Substitutions in a minibinder against an extra-cytoplasmic solute receptor

Target, an extra-cytoplasmic solute receptor: MHHRPISSSTARTTRRAVLHAALAIPLALGLAGQAAAQSAATAFPSKTIRFVVPYPPGGPTDLMARMLQPELQSRLGVPVVVDNKGGAGGNTGSAEVAKQAPADGHTLLLAASGPMAVNPSLYASMPFNPLTDLAPVIQLSAFPLVLEVHPSLGVKTLAEFLALAKAGKPVLSFASAGNGTPQHLAGELFNTMAGVKMGHIPYRGAGPALNDLIGGQVNVMFDIVGSSLPHIQAGKLIPLAVTSSERAKVLPNVPTMAEAGIAGYQITGWHGIAVRAGTPQATIDKLNATVNAIFKDPAFRTKWEAIGTPVVAGNAADFGALIKADAQRLGKLVRDAGVTVD

Starting binder: MSEYFQMLIEENKDMLEEFLEENPDFDPDEFVDRFQALQDKLVDAKTEEEIEAVIQEFRELFEEYGDEGFAVMVIFNGDEEFGEMWGGIYMIVK

The two are predicted to dock like this:
């Protein structure tokens, strides 16, 4: 550390070496960052994908995941495994993805409108925040409801129904599948937007409610179009309006709520795919493109539509906007109406 | 029988028992097993021809069970989640 031999060649070489090292460090970091981003995108997927379904095996969401699983596996080139994690209205399985899964795109959530948009206001506490802890990939489904009445009520149009409901003598009641269900929220939204005060009769499920509606023990219900369609076609129930922004293809003569005079009314159930927040955008883009490609297959579209939903598909930003809009709107409805699962 | 249908039977057991008293020849386990087998077949179908054949099998199942089959589907149309899908298959087969 004492005197270096004084040589003009040695001193100049040392200064040039330091200068090259200083210039190489910023460039190497930039190249490493770009290479890591491209490597993550081109390396995805690199291992088995776990497709978490937050409901029991054998149900509707399991069916969706099982239809998608072989198509995802074939196109992505890795095993895809469906993993049912039921509990707490879908919160248990959703929380696993939101809080425990790596942010690398190898754990997918079958995102349902309950855990993503309704449950934060419906449950006293949530194990995750759907808006901050999850990233949207794509919407998969949409399920409209229909406002329908027993024939003994004596109305055939939404306008006639509104006149009866506004008269309020006696106060009408609507049946539902239970507190916080789509059927309940559709009726509460109707009360708010149409300016009426129908009572709510919660059942232990849609089946018991629909059975009583058909029998005339209750006279009003908002039910999933598909489950009520047989009874509407048989003339046992009178459909007044659908809850979607577009008419249901199977009920072409039944207006939307907006067409029939309740502007801005819209409520549908939906499902999608989400991943843990912080998942690279290139990974999300690849997952989105893969699912959109699956839905371009006409045979797959026919199979998908056979389960009662149109092909929705599209981009992650639109699904993110749907989640946020529904969380704000349905959350306010649940709080203002005092809806609880307790 | 799947966990989902086991749950539906338990949640609706009073209605199902009342239905079976009125319909003593109806076998709900056979109906559910056949329904689930067709769901599995629909999952596995790859071509439009295979899918249409499965849809026809659903149609035949509901025709065989008649109004009683639809009544059981109404009883089992419980909903643990937003967006019940059983009516979708019925819409296709009708």
């Amino acid at each position: 550390m004492h005197h270096r031999p004084i040589s003009s060649s040695t001193a100049r070489t040392t200064r040039r070496a330091v200068l090259h090292a200083a210039l190489a460090i910023p460039l190497a970091l930039g190249l490493a960052g770009q290479a890591a981003a491209q490597s993550a995108a081109t390396a995805f997927p690199s291992k088995t994908i776990r497709f978490v379904v937050p409901y029991p095996p054998g149900g509707p969401t399991d069916l969706m995941a099982r239809m998608l699983q072989p198509e995802l596996q074939s196109r992505l080139g890795v095993p895809v495994v469906v993993d049912n994690k039921g509990g707490a209205g879908g919160n248990t399985g959703s929380a696993e993805v939101a809080k425990q899964a790596p942010a690398d795109g190898h754990t997918l959530l079958l995102a349902a409108s309950g855990p993503m948009a309704v449950n934060p206001s419906l449950y006293a506490s949530m194990p995750f925040n759907p808006l901050t802890d999850l990233a949207p990939v794509i919407q998969l489904s949409a399920f409209p409801l229909v406002l329908e009445v027993h024939p003994s009520l004596g109305v055939k149009t939404l306008a006639e129904f509104l006149a009866l409901a506004k008269a309020g003598k006696p106060v009408l009641s609507f049946a539902s599948a239970g507190n916080g269900t789509p059927q309940h929220l559709a009726g509460e939204l109707f009360n708010t937007m149409a300016g009426v005060k129908m009572g709510h009769i919660p059942y232990r499920g849609a089946g018991p409610a629909l059975n009583d509606l058909i029998g005339g023990q209750v006279n009003v219900m908002f039910d999933i179009v598909g489950s009520s369609l047989p009874h509407i076609q048989a003339g046992k129930l009178i459909p007044l309006a659908v809850t979607s922004s577009e008419r249901a293809k199977v009920l072409p003569n039944v207006p939307t709520m907006a067409e029939a005079g309740i502007a801005g009314y819209q409520i549908t159930g939906w499902h999608g795919i989400a991943v843990r927040a912080g998942t690279p955008q290139a990974t999300i883009d690849k997952l989105n493109a893969t699912v959109n490609a699956i839905f371009k297959d006409p045979a797959f579209r026919t199979k998908w539509e056979a389960i009662g939903t149109p092909v929705v598909a599209g981009n992650a930003a639109d699904f993110g906007a749907l989640i946020k809009a529904d969380a704000q709107r349905l959350g306010k409805l649940v709080r203002d109406a005092g809806v609880t699962v307790d | 029988m799947s966990e989902y249908f086991q749950m539906l039977i338990e949640e609706n057991k009073d209605m199902l028992e009342e239905f079976l008293e009125e319909n003593p020849d109806f076998d709900p386990d056979e109906f559910v097993d056949r329904f689930q087998a067709l769901q599995d077949k629909l999952v596995d179908a790859k071509t439009e021809e295979e899918i249409e054949a499965v849809i026809q099998e659903f149609r035949e199942l509901f025709e065989e069970y008649g109004d009683e089959g639809f009544a059981v589907m109404v009883i089992f149309n419980g909903d643990e989640e937003f967006g019940e899908m059983w009516g979708g298959i019925y819409m296709i087969v009708k």

All structures and binding outcomes described here were computed, not measured.

1. In the starting binder, K46D seemed highly unfavorable to predicted binding. The binder's Lys46, in a loop, had only grazed target Pro70, Glu71 and Ala299, yet with aspartate there the complex could not be modeled reliably. Repulsion from Glu71 was a possible cause. The starting binder remained the baseline.

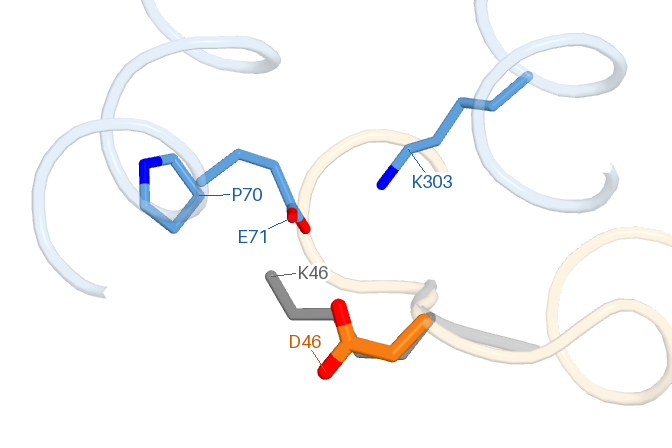
K46D beside target Pro70, Glu71 and Lys303, with the old side chain gray, the new one orange and target residues blue. Only one of the repeated predictions is pictured each time, with dashes for its possible hydrogen bonds; some don't hold up in repeat predictions, and the text doesn't count them.

2. For F70E+N77A+E84M, the prediction was much improved binding. In binder helix 5, Glu84 had skimmed the target, whereas Met84 settled against target Met64, Phe143, His271 and Gly308, a largely nonpolar patch suited to methionine. In helix 4, Ala77 rested on target Ser227, giving up asparagine's hydrogen bonds to that residue and the Gly207 backbone. Glu70 brushed target Pro230, where Phe70 had made no lasting contact. Binder Tyr90 also gained packing on target Leu229 and Gln233 and a hydrogen bond to the latter. No single substitution could be credited, and all three entered the baseline.

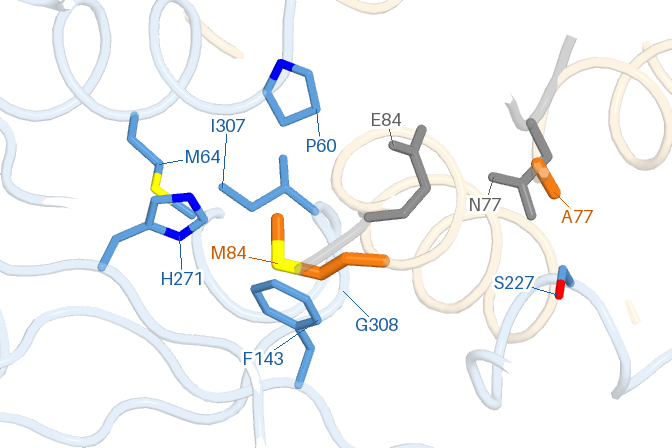
E84M and N77A with target residues including Met64, Phe143, Ser227, His271 and Gly308.

3. The modeled complex suggested that G87H loosened binding. In binder helix 5, Gly87 had lain just within reach of target Gly226. Histidine pressed against Gly226 and Val250, but binder Glu3 lost its packing on target Pro57, as did binder Val74 on target His231. The added bulk may have shifted the binder, and glycine was retained.

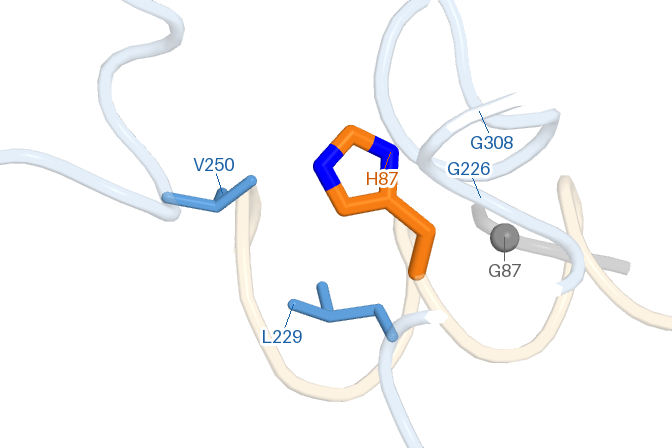
G87H near target Gly226, Leu229, Val250 and Gly308.

4. With E70V, predicted affinity worsened sharply. Valine in binder helix 4 sat more fully on target Pro230 than glutamate had, and binder Val74 and Met85 gained contacts with target Leu210 and Leu63, respectively. In helix 1, however, Glu3 lost its packing on target Pro56 and Pro57, and Tyr4 its backbone hydrogen bond to Pro57. These losses probably outweighed the gains, and the baseline kept Glu70.

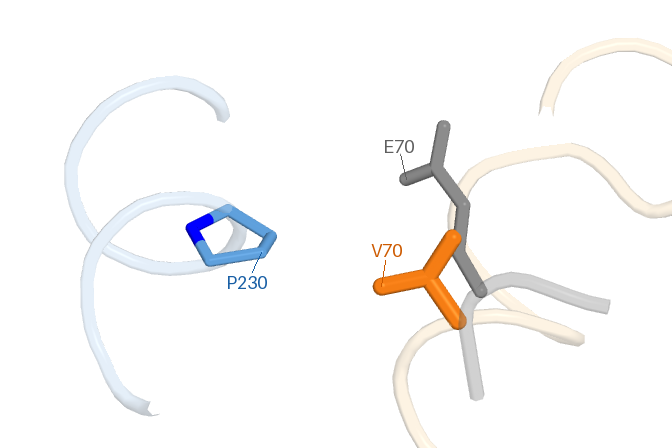
E70V beside target Pro230.

5. Placed in the baseline, E48L appeared favorable to predicted binding. Glu48, in binder helix 3, had rested on target Ala299; leucine kept that contact and also reached Thr302. The methyl groups of these two residues plausibly suited a nonpolar partner better than a carboxylate. Binder Ala77 also gained a backbone hydrogen bond to target Ser227. This candidate became the baseline.

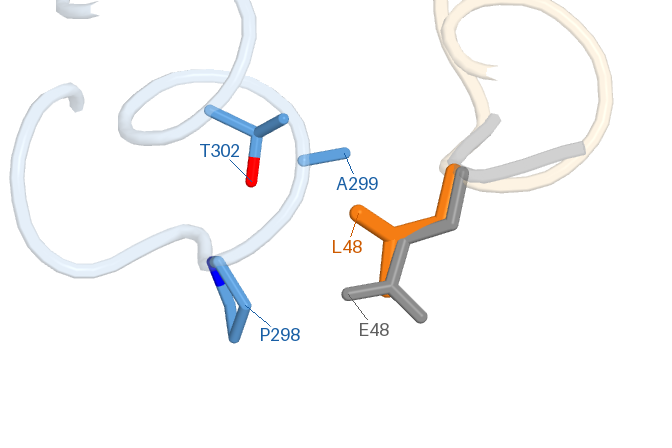
E48L with target Pro298, Ala299 and Thr302.

6. For E81S, the computed result was weakened binding. Glu81, in binder helix 5, had lain against target Pro60 and His271 and hydrogen-bonded to the histidine. Serine, apparently too short to do the same, only skirted target Gly58, Gly59 and Pro60. The hydrogen bond from binder Ala77 to target Ser227 was among the other losses, which new packing elsewhere did not appear to offset. Glu81 stayed.

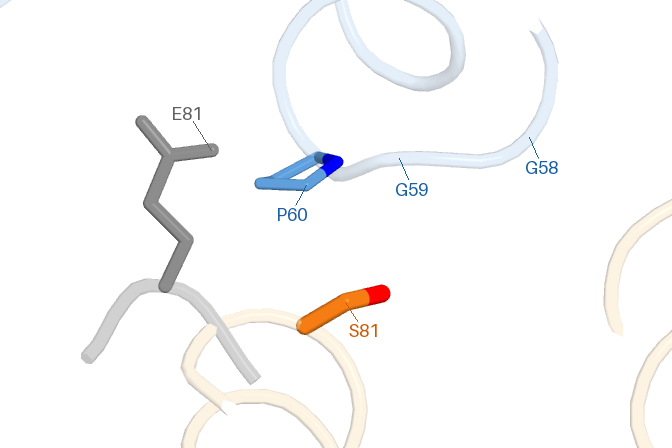
E81S near target Gly58, Gly59 and Pro60, with the earlier binder superimposed on the new pose.

7. Modeling suggested that G88Y loosened binding relative to the baseline. Gly88, in binder helix 5, had lightly touched target Glu305, Ala306 and Gly308. Despite its size, tyrosine made only glancing contact with target Leu63 and Ala306, while binder Val74, Ala77 and Glu81 all lost packing. As at position 87, a ring may have kept the helix from seating closely, and the substitution was dropped.

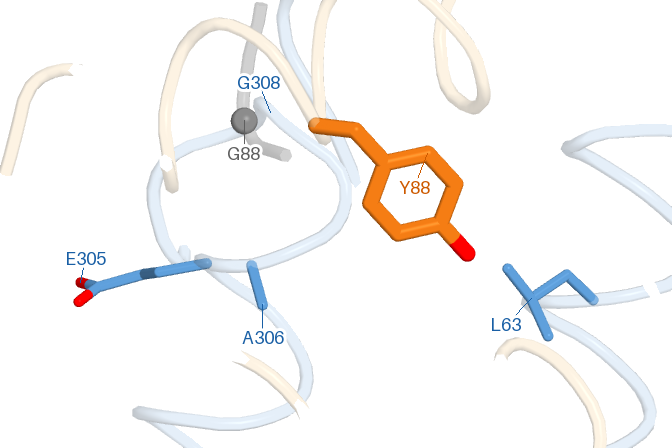
G88Y among target Leu63, Glu305, Ala306 and Gly308.

8. With Q39L, predicted affinity improved. Both glutamine and leucine at this site in binder helix 2 lay against target Leu63, so the gain probably came from a better chemical match: a hydrocarbon replaced a polar amide beside a nonpolar side chain. Binder Val43 also reached Leu63, although Val74 eased away from target Pro230. Leu39 was carried into the baseline.

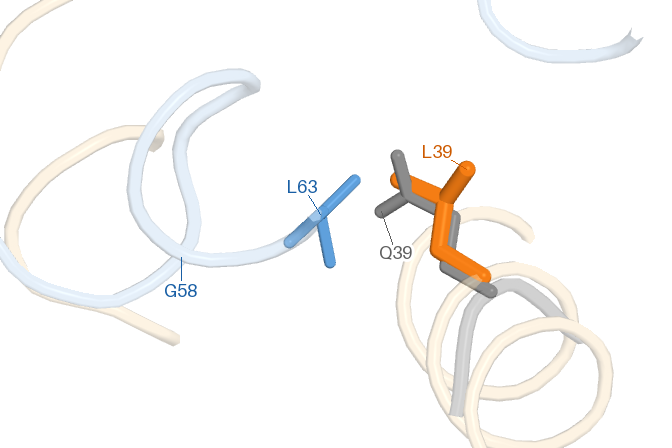
Q39L beside target Gly58 and Leu63.

9. V74F seemed inconsequential for predicted binding. Val74, in binder helix 4, had made marginal contact with target Pro230 and His231, whereas phenylalanine spread across Leu210, Asn211, Ile214 and His231. The contacts did not explain why this broader footprint brought no clear benefit. The baseline kept valine.

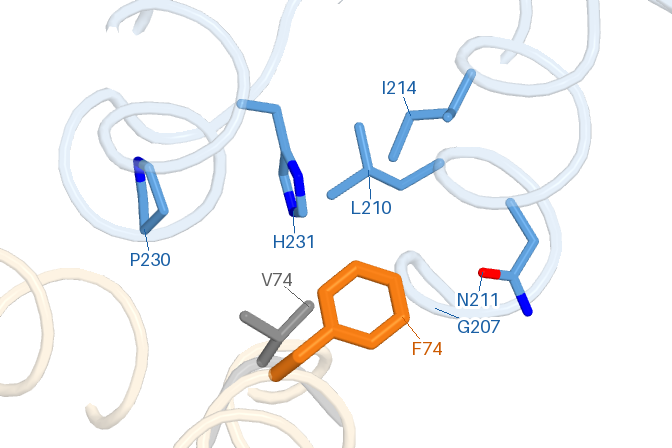
V74F with target residues including Leu210, Asn211, Ile214 and His231.

10. For E3I+L48K+G83T, the prediction was greatly weakened binding. Ile3, in binder helix 1, kept little of glutamate's contact with target Pro56 and Pro57. Lys48 merely brushed target Ala299, surrendering leucine's fit against Ala299 and Thr302. In helix 5, Thr83 pressed on target Ile224 and Ser227, which glycine had scarcely reached, while binder Ala77 lost its packing on Ser227. Lost nonpolar contact and crowding could both have contributed, but the effects could not be separated. None of the three was kept.

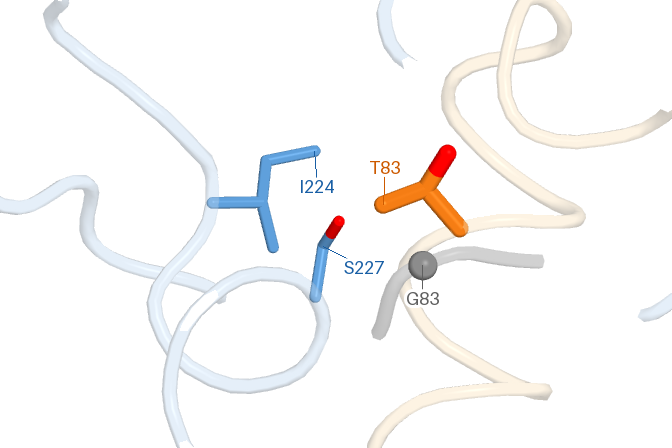
G83T beside target Ile224 and Ser227.

11. The modeled complex suggested that E80L left binding essentially unchanged. Glu80, in binder helix 5, had leaned on target Pro182 and Ile224; leucine preserved both contacts and added Phe143. The charge therefore appeared dispensable, with the aliphatic part of either side chain perhaps sufficient. Glu80 remained in the baseline.

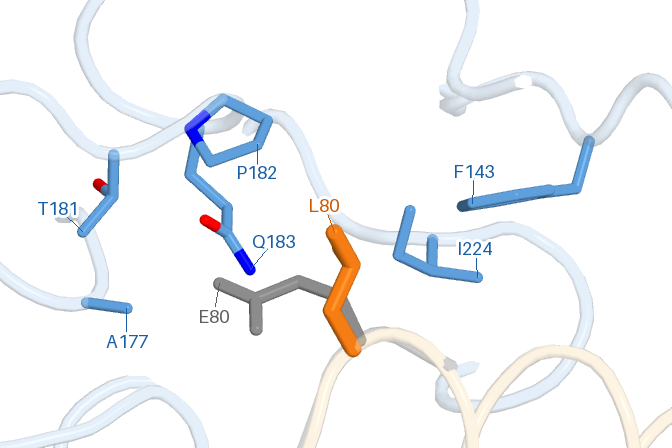
E80L with target residues including Phe143, Pro182 and Ile224.

12. With E80H, predicted affinity fell steeply. Histidine at the same binder site met target Phe143 and Ile224 but lacked the packing on Pro182 that glutamate and leucine shared. A rigid, polar ring may have fitted this spot less well than either of those more flexible side chains. The candidate was set aside.

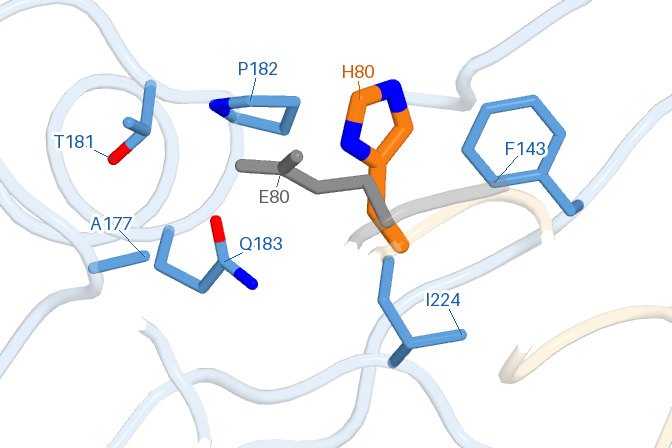
E80H near target Phe143, Pro182, Ile224 and their neighbors.

13. In the baseline, L42K+E70L+M91I appeared highly unfavorable to predicted binding. Binder Leu42, in helix 2, had nestled against target Met67 and Lys303; Glu70 had grazed target Pro230; and Met91, in helix 5, had covered target Leu229 and Val250. No dependable bound arrangement emerged, so the new contacts were unknown. A positive charge near Lys303 was one suspect, and a nonpolar residue at position 70 had already fared poorly, but blame could not be assigned. The baseline stood.

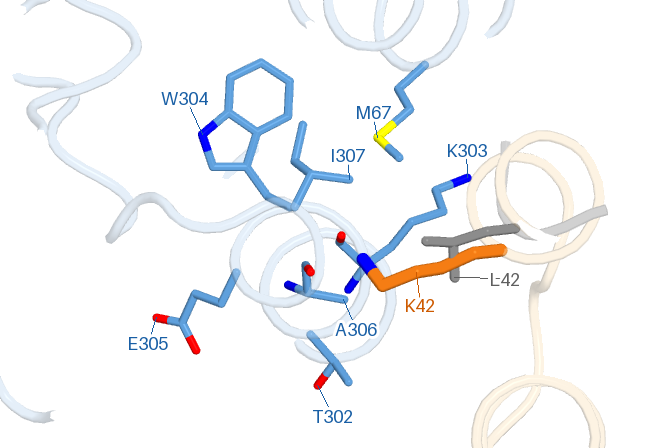
L42K near target residues including Met67 and Lys303, with the candidate overlaid on the earlier design's pose.

14. For M7I+M15N+K94N, computed binding was about the same as the baseline's. In binder helix 1, Ile7 lay more firmly on target Pro56 than methionine had, while Asn15 retained only a trace of the contact that Met15 made with target Gly207 and Pro208. At the binder's C terminus, Asn94 lost lysine's faint touch on target Gln233. Gains and losses may have canceled, or each may have been small. The substitutions were not adopted.

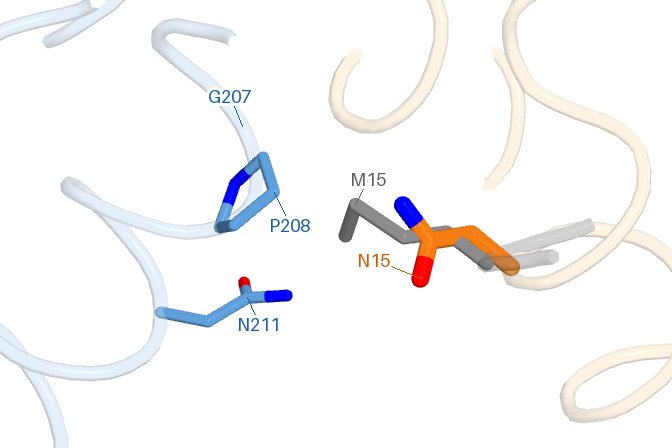
M15N beside target Gly207, Pro208 and Asn211.

The best design overall was candidate 8, which carried Q39L+E48L+F70E+N77A+E84M. It was predicted to bind far better than the starting binder, through a confidently modeled interface.

Final binder: MSEYFQMLIEENKDMLEEFLEENPDFDPDEFVDRFQALLDKLVDAKTLEEIEAVIQEFRELFEEYGDEGEAVMVIFAGDEEFGMMWGGIYMIVK

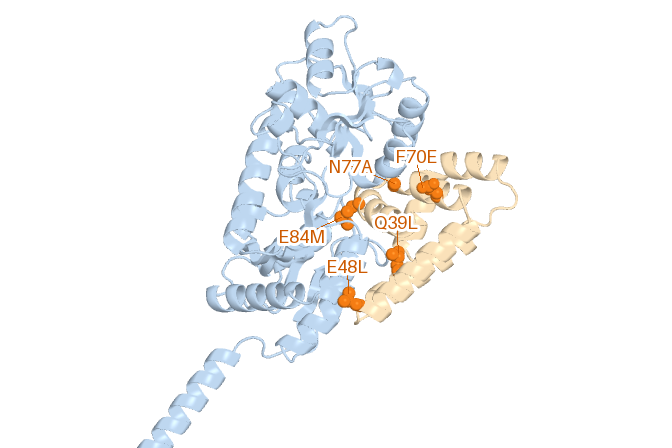
The whole final complex, with the target pale blue, the binder pale orange and side chains that differ from the start as orange spheres.

Against this target, the predictions favored matching nonpolar surfaces with aliphatic side chains: binder Leu39 on target Leu63, and Leu48 on target Ala299 and Thr302. Binder Met84, against target Met64 and Phe143, was favored as part of a set with Glu70 and Ala77. Binder Leu42, Val43, Ile51, Met85, Trp86, Tyr90, Met91 and Ile92 supplied much of the remaining packing. Polar anchors included binder Glu81 with target His271, the salt bridge from binder Asp40 to target Arg66, and the backbone bond from binder Tyr4 to target Pro57, although only the first was tested by substitution.

The predictions also favored keeping the binder's Lys46 and Glu70, despite their sparse contacts, along with glycine at 87 and 88 and either glutamate or leucine at 80. They argued against aspartate at 46, valine at 70, histidine at 80, a short serine at 81, and bulky rings at 87 or 88.